Biochemist: The target is an SHSP domain-containing protein from Pentapetalae.

Target sequence: MDVVESERNYVLTVEVPGVSSKDIRVEVSDQKLTVMGMRRAWKVSAFSNESIMSYHKREITQGPYQITWPLPTNVNKDRVSAEFVEGFLQIIVPKL

Starting binder: SPSRVIEIREVHPAVLYLTQAFLGMQGLSPRERARELRRLFYEILDELEEFTEELERQMLEAIDRLAEEYPPRYREDFREFRREFRRRARRRRQ

Predicted starting complex, target first:
């Protein structure tokens, strides 16, 4: 996750390859911004009667993930927005 | 305190690019940023193979959001930019 500070904003960029926006949740509280999601394993194992004895190669990251960013004190939490394109989530956190 | 869920909007990659480019212009004067921003909007309009009505809508919304980051004295400049961009975008789609 990258965080870029500008004159009027903090802009967070999160790489989420192969993740649908429907599987991502962004939450803001008084103290933090949280990005939660599920990256699922490719394929077959969920539909092949659970007969997988071992993985010969496991390069795809899977399982739930959570990224937390502590909010600076000078942010407008009511104006936070999030935009998604395949593979990328961009969150804009305006300053007061 | 309670948390709030943020709505996630799916957008064209050009919209993310424009937002990032604008944020990178903070060393420029407001006038220079406005000029460079206009150049990027038109460059995208001219270079994309396909320019849909939905993309036009998203880019107009981007202009409106970026205008909110400027002092009110720039409002007319952004309204003129928005009108000109829309006019050119409509010509592109014909």
């Amino acid at each position: 996750m990258d965080v870029v500070e500008s004159e009027r904003n903090y802009v967070l960029t999160v790489e989420v390859p192969g993740v649908s926006s429907k599987d991502i949740r962004v939450e803001v509280s008084d103290q933090k911004l949280t990005v939660m999601g599920m990256r699922r394993a490719w394929k077959v194992s969920a539909f092949s009667n659970e007969s997988i004895m071992s993985y010969h190669k496991r390069e795809i990251t899977q399982g739930p993930y959570q990224i937390t960013w502590p909010l600076p004190t000078n942010v407008n939490k009511d104006r936070v927005s999030a935009e998604f394109v395949e593979g990328f989530l961009q969150i804009i956190v305006p300053k007061l | 305190s309670p948390s709030r869920v943020i709505e996630i909007r799916e957008v064209h990659p050009a919209v993310l690019y424009l937002t990032q480019a604008f944020l990178g212009m903070q060393g420029l004067s407001p006038r220079e940023r406005a000029r460079e921003l206009r150049r990027l909007f038109y460059e995208i309009l001219d270079e994309l193979e396909e320019f849909t009505e939905e993309l036009e809508r998203q880019m107009l919304e981007a202009i409106d959001r970026l205008a909110e980051e400027y002092p009110p004295r720039y409002r007319e400049d952004f309204r003129e930019f928005r009108r000109e961009f829309r006019r050119r975008a409509r010509r592109r789609r014909q």

Structural biologist: All structures and binding outcomes here are computed predictions, not laboratory measurements.

Biochemist: The first mutant changes the binder's I to A at position 6 and E to V at position 10. What happens?

Structural biologist: Both are loop residues. I6 lies against target V26, V28, V80 and S81, while E10 hydrogen-bonds to target S21 and touches F84. The pair is a predicted loss, so the starting binder remains the template for further changes. A6 keeps its backbone bond to target V26 but no longer reaches V28 or S81, and V10 only grazes the target. Either change could be responsible.

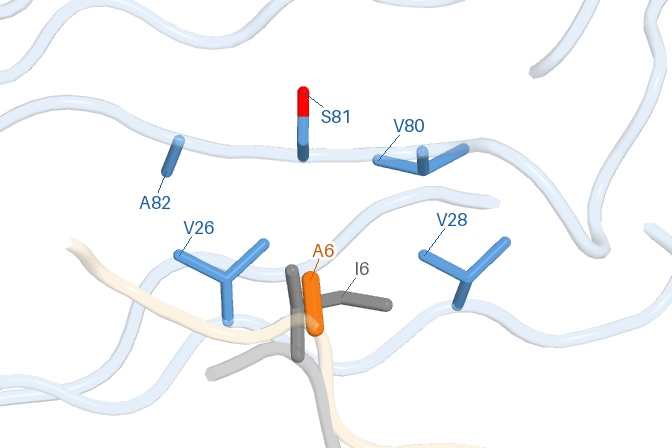
I to A at position 6 beside target V26, V28, V80 and S81, with the old side chain gray, the new one orange and target residues blue. The close-ups each come from a single predicted structure, whose polar contacts are dashed; the discussion ignores those that don't recur across predictions.

Biochemist: What about T to R at position 19, with D to E at position 64?

Structural biologist: T19, in the first helix, touches target Q90; D64, in the third, has no stable target contact. This mutant is predicted to bind better and becomes the template. R19 forms a salt bridge with target E83, hydrogen-bonds to Q90 and touches I92, while E64 finds no partner. Arginine's reach and charge offer an explanation, though neither change is tested alone.

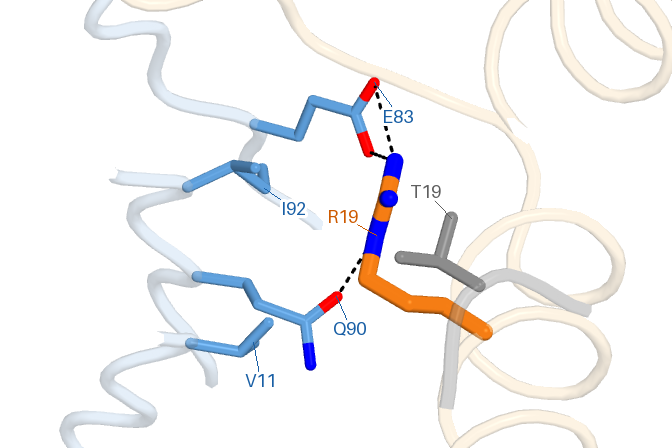
T to R at position 19, near target E83, Q90 and I92.

Biochemist: And E to L at position 10?

Structural biologist: E10 bonds to target S21 and rests on F84. The mutant is far less likely to bind, by the model. No reliable bound arrangement emerges, so I can only suggest that a greasy side chain suits this spot poorly.

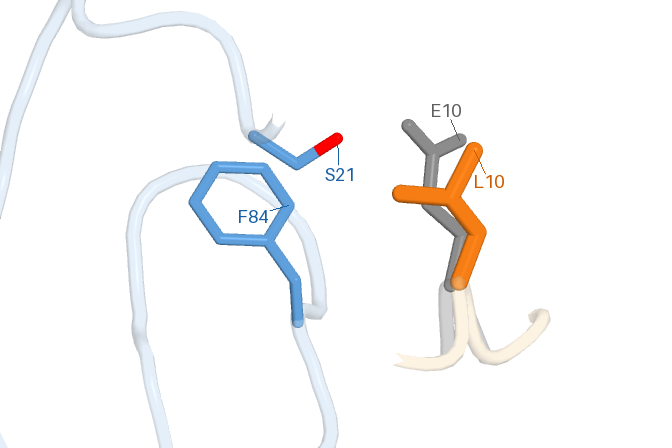
E to L at position 10, with target S21 and F84.

Biochemist: How about I to R at position 8 and Q to V at position 26?

Structural biologist: Both sit in loops. I8 nestles among target I24, V26, F84 and L89; binder Q26 bonds to the backbone of target E5 and touches S6. The predicted loss is large, and the binder cannot be placed with confidence. A charge in that hydrophobic patch is probably costly, but the valine may contribute.

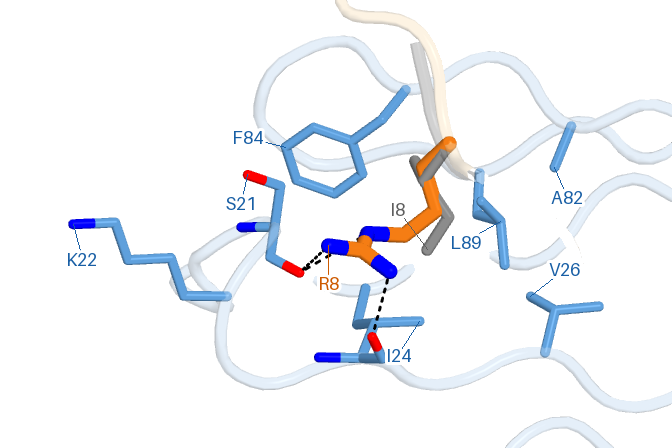
I to R at position 8, among target I24, V26, F84 and L89.

Biochemist: Next is R to Y at position 9, with L to Y at position 16.

Structural biologist: Loop residue R9 pairs its backbone with target A82 and F84, and L16, in the first helix, touches target V85 and Q90. The mutant is far inferior by the score. Y9 keeps the backbone bonds, but Y16 and binder R19 both lose target Q90. A bulky ring at 16 may displace the helix, although the two changes cannot be separated.

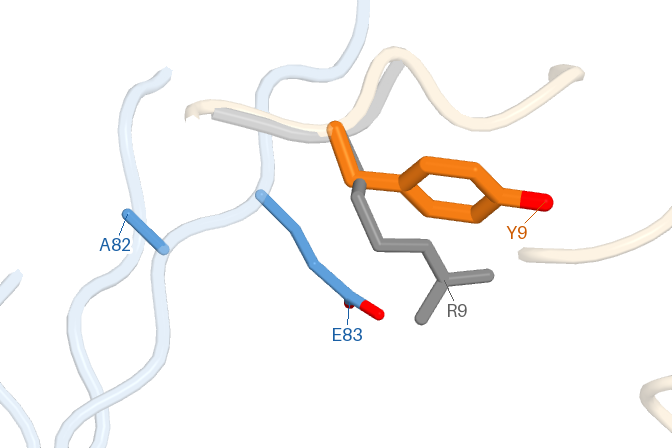
R to Y at position 9, beside target A82 and E83.

Biochemist: What does E to R at position 10 do?

Structural biologist: It replaces the glutamate that meets target S21 and F84. Predicted binding is about the same, and the template keeps E10. R10 still touches F84 without the S21 bond, and binder S1 gains a bond to target D30. Since either charge is tolerated and leucine is not, polarity seems to matter more than that particular bond.

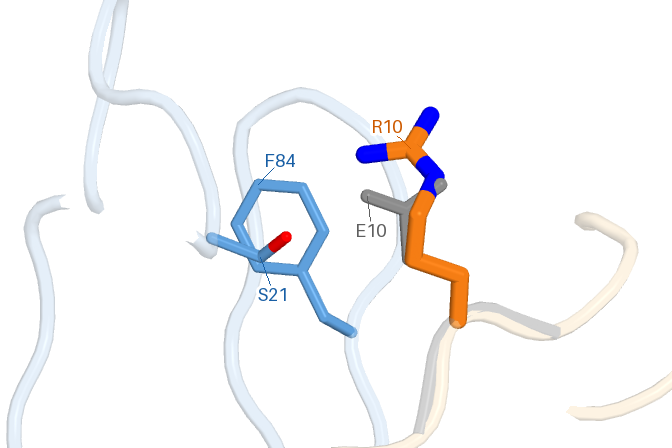
E to R at position 10, with target S21 and F84.

Biochemist: And R to Y at position 4?

Structural biologist: R4, in the opening loop, pairs backbones with target V28, bonds to the K77 backbone and touches D78. The change is expected to hurt. Y4 holds on to V28 but loses K77 and D78, and binder S3 loses its bond to target E27. Arginine probably suits the loop around acidic D78 better.

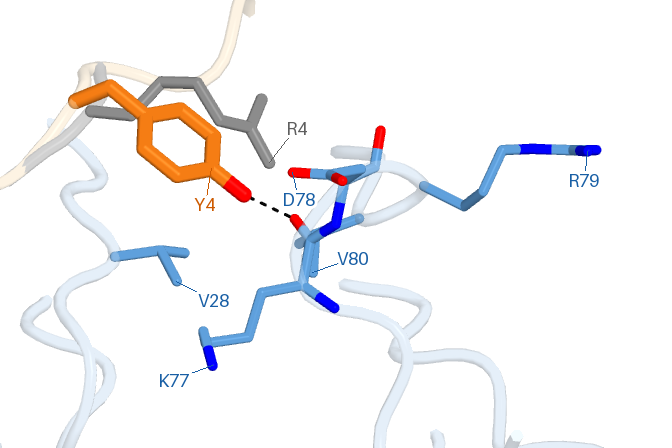
R to Y at position 4, near target V28, K77 and D78.

Biochemist: What about V to Y at position 11?

Structural biologist: Binder V11, just before the first helix, touches target E83 and pairs backbones with F84. The mutant is predicted to bind far worse. There is no dependable complex to inspect, but a rigid ring may be too bulky beside that pairing.

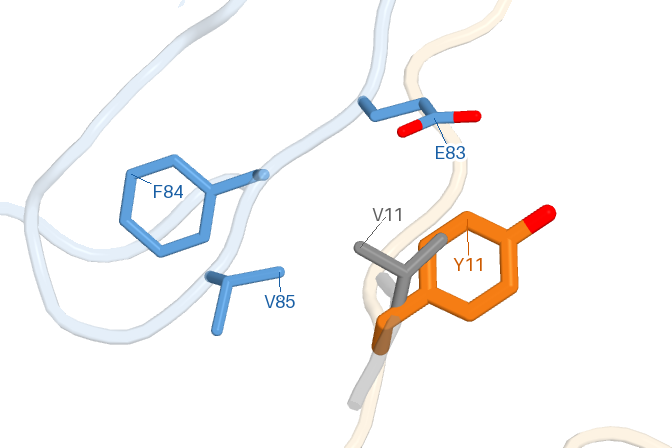
V to Y at position 11, beside target E83, F84 and V85.

Biochemist: And I to L at position 8?

Structural biologist: I8 occupies the patch of target I24, V26, F84 and L89. The two designs are level by the score, so I8 stays. L8 trades target F84 for S21 and A82 while keeping the rest, suggesting that a similarly sized hydrophobic residue serves equally well.

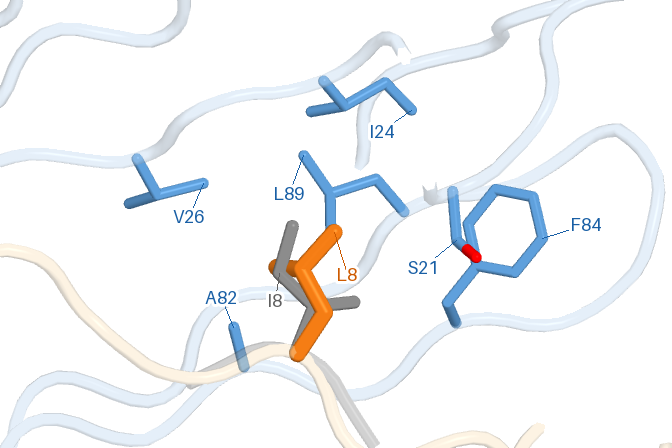
I to L at position 8, among target I24, V26, A82, F84 and L89.

Biochemist: How does V to A at position 11 fare?

Structural biologist: The valine leans on target E83, its backbone bonded to F84. Alanine brings a predicted loss. Both contacts survive, though binder E10 slips off target F84. The smaller residue may brace the loop less well, but its own contacts don't explain the result.

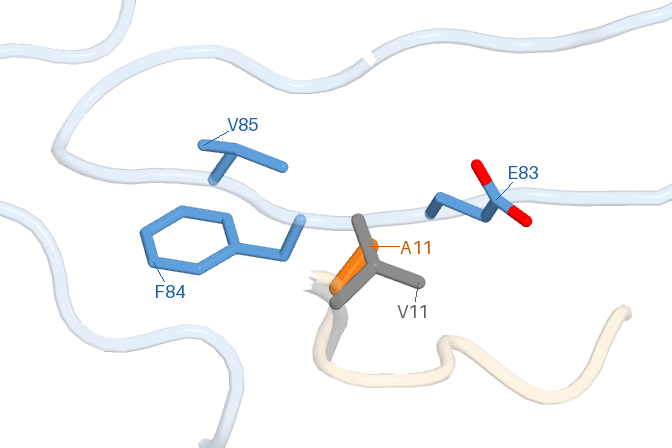
V to A at position 11, with target E83, F84 and V85.

Biochemist: What about F to I at position 22?

Structural biologist: F22, in the first helix, only brushes target S6. The change is expected to hurt greatly. I22 makes no lasting target contact, and binder R19 loses target Q90 and I92. The ring may help position the helix so that other residues reach their partners.

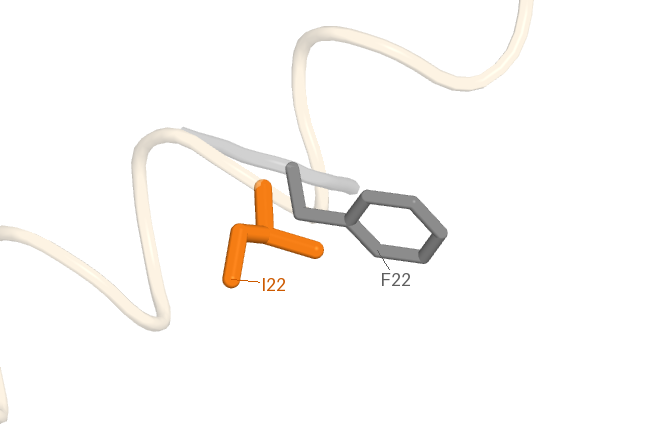
F to I at position 22, with the old binder overlaid on the new pose.

Biochemist: Now R to P at position 19, with E to R at position 68?

Structural biologist: R19 forms a salt bridge with target E83 and contacts Q90 and I92; E68, in the third helix, forms one with target R79. By the model, binding is far less likely, with no trustworthy placement. Proline may distort the helix and R68 may repel target R79, but their shares are unknown.

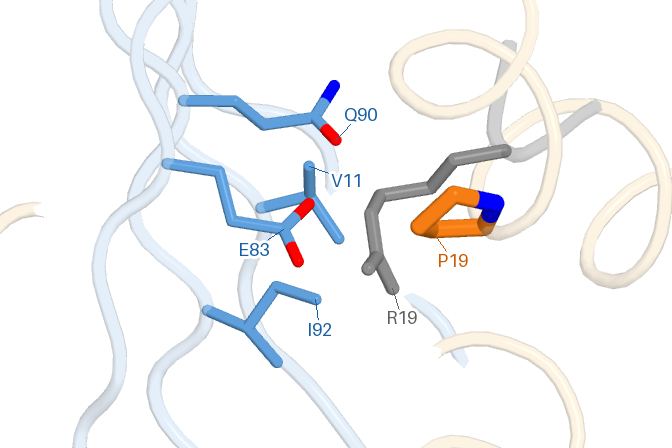
R to P at position 19, near target E83, Q90 and I92.

Biochemist: And Q to L at position 26?

Structural biologist: Q26 bonds to the backbone of target E5 and touches S6. The predicted gain is large, and this mutant becomes the template. L26 gives up the bond but stays against S6, where binder F22 now settles too. Closer nonpolar packing here may outweigh a hydrogen bond that water could also supply.

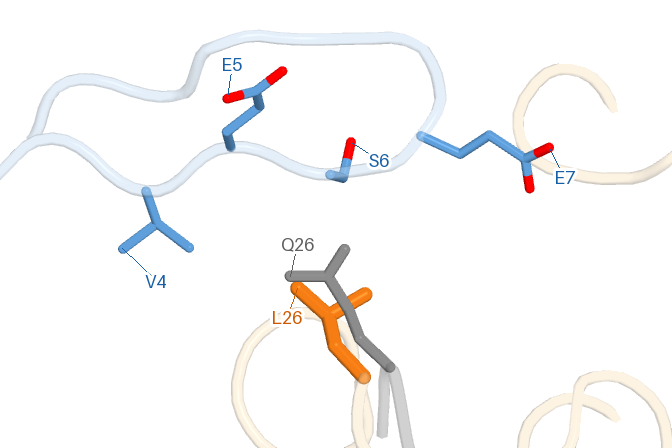
Q to L at position 26, beside target V4, E5, S6 and E7.

Biochemist: What of I to T at position 8, with R to L at position 19?

Structural biologist: I8 covers target I24, V26, F84 and L89, and R19 engages target E83, Q90 and I92. The mutant is predicted to bind much worse. T8 touches only target A82 and F84, while L19 keeps the packing but loses the salt bridge and hydrogen bond. Both losses plausibly matter.

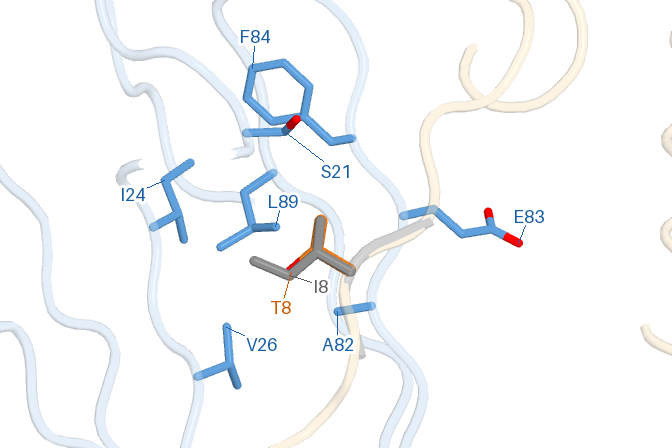
I to T at position 8, among target I24, V26, A82, F84 and L89.

Biochemist: And V to K at position 11?

Structural biologist: Binder V11 still contacts target E83 and F84. Lysine is superior by the score and joins the template. K11 keeps both contacts and binder S1 now touches target D30, although I8 loses target F84 and binder R65 loses its salt bridge to E83. A flexible positive side chain may suit acidic E83, but no new salt bridge appears, so that is tentative.

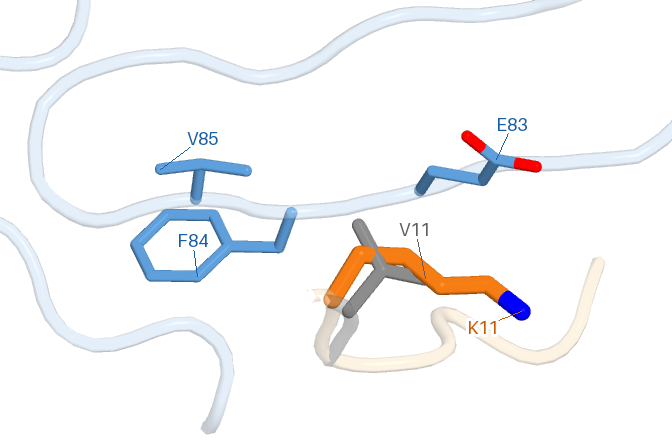
V to K at position 11, beside target E83, F84 and V85.

Biochemist: How about I to S at position 8?

Structural biologist: I8 now rests on target I24, V26 and L89. Serine brings a large predicted loss. It touches only target A82, and binder E68 loses its bridge to target R79. A small polar residue probably cannot fill the hydrophobic patch.

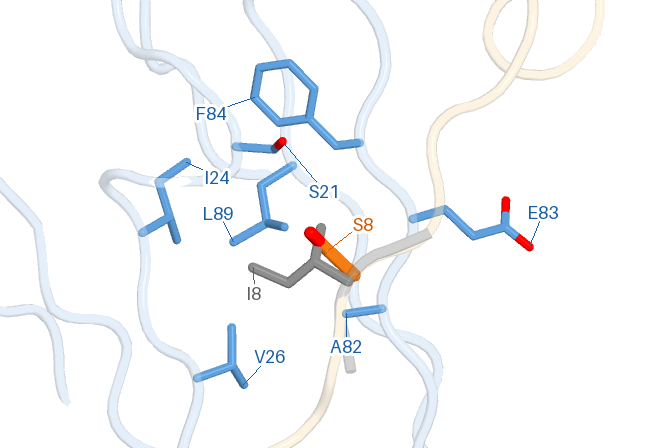
I to S at position 8, near target I24, V26, A82 and L89.

Biochemist: What does L to G at position 16 do?

Structural biologist: In this template, L16 lies on target V85 and F88. The mutant is far inferior by the score. G16 scarcely reaches V85, binder P13 shifts from target V85 to E86, and R19 loses its bond to target Q90. Glycine removes packing and may also loosen the helix.

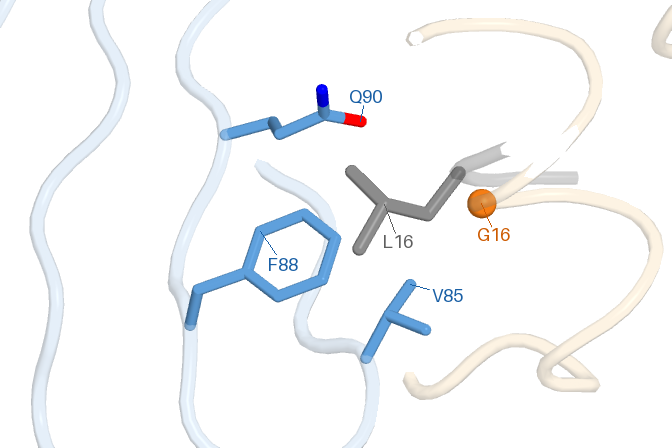
L to G at position 16, with target V85, F88 and Q90.

Biochemist: And L to I at position 16?

Structural biologist: Again the leucine starts against target V85 and F88. This mutant is predicted to bind far worse. I16 keeps V85 but touches Q90 in place of F88. Given the glycine and tyrosine mutants too, leucine's particular shape seems important, and isoleucine's branching near the backbone may fit the helix less well.

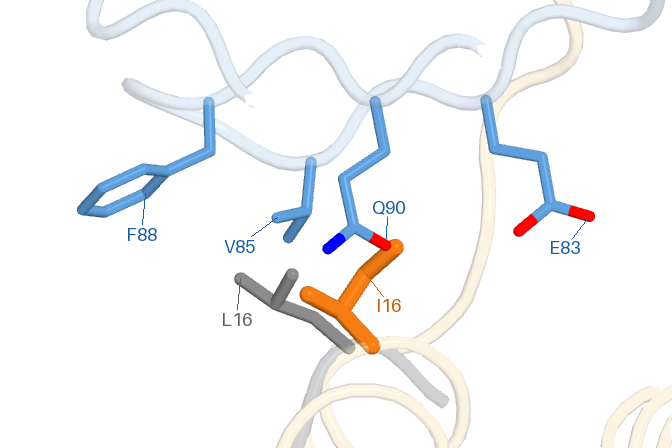
L to I at position 16, beside target V85, F88 and Q90.

Biochemist: What about Y to D at position 70?

Structural biologist: Y70, in the loop after the third helix, just skims target R8. The change is expected to hurt severely. D70 has no consistent target contact, and binder F22 leaves target S6 as other contacts shift. Tyrosine may support the binder's own fold, though the contacts don't establish that.

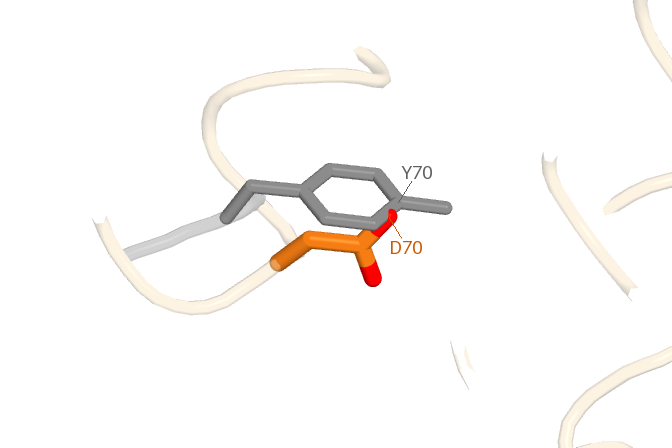
Y to D at position 70 of the binder.

Biochemist: Which design is best overall?

Structural biologist: The template carrying R19, E64, L26 and K11, which is predicted to bind far better than the start.

Final binder: SPSRVIEIREKHPAVLYLRQAFLGMLGLSPRERARELRRLFYEILDELEEFTEELERQMLEAIERLAEEYPPRYREDFREFRREFRRRARRRRQ

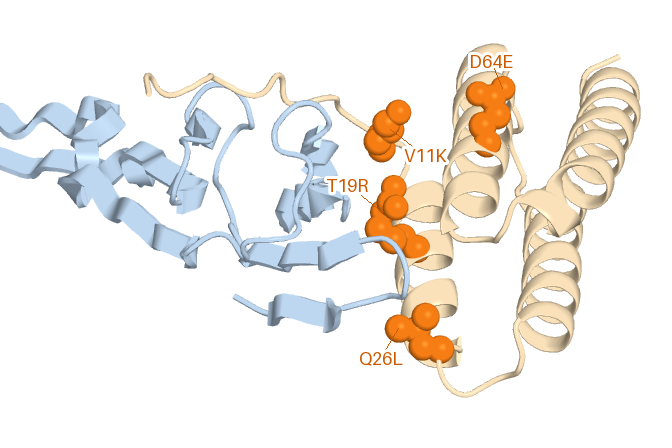
The final complex, with the target pale blue, the binder pale orange and side chains that differ from the start as orange spheres.

Biochemist: So what does this target want from a binder?

Structural biologist: The predictions favor an extended loop whose backbone, at positions 4, 6, 9 and 11, pairs with target V28, V26, A82 and F84. Along it they favor arginine at 4, isoleucine or leucine at 8 for the hydrophobic patch, a long polar residue at 10 and lysine at 11. Isoleucine at 6 also looks worth keeping.

Beyond that loop, they favor leucine at 16 against target V85 and F88, leucine at 26 against target S6, and probably arginine at 19 for target E83 and Q90. They argue against polar residues at 8, leucine at 10, alanine or tyrosine at 11, and even isoleucine at 16. They also favor keeping binder F22 and Y70, whose light contact with the target does not make them safe to replace.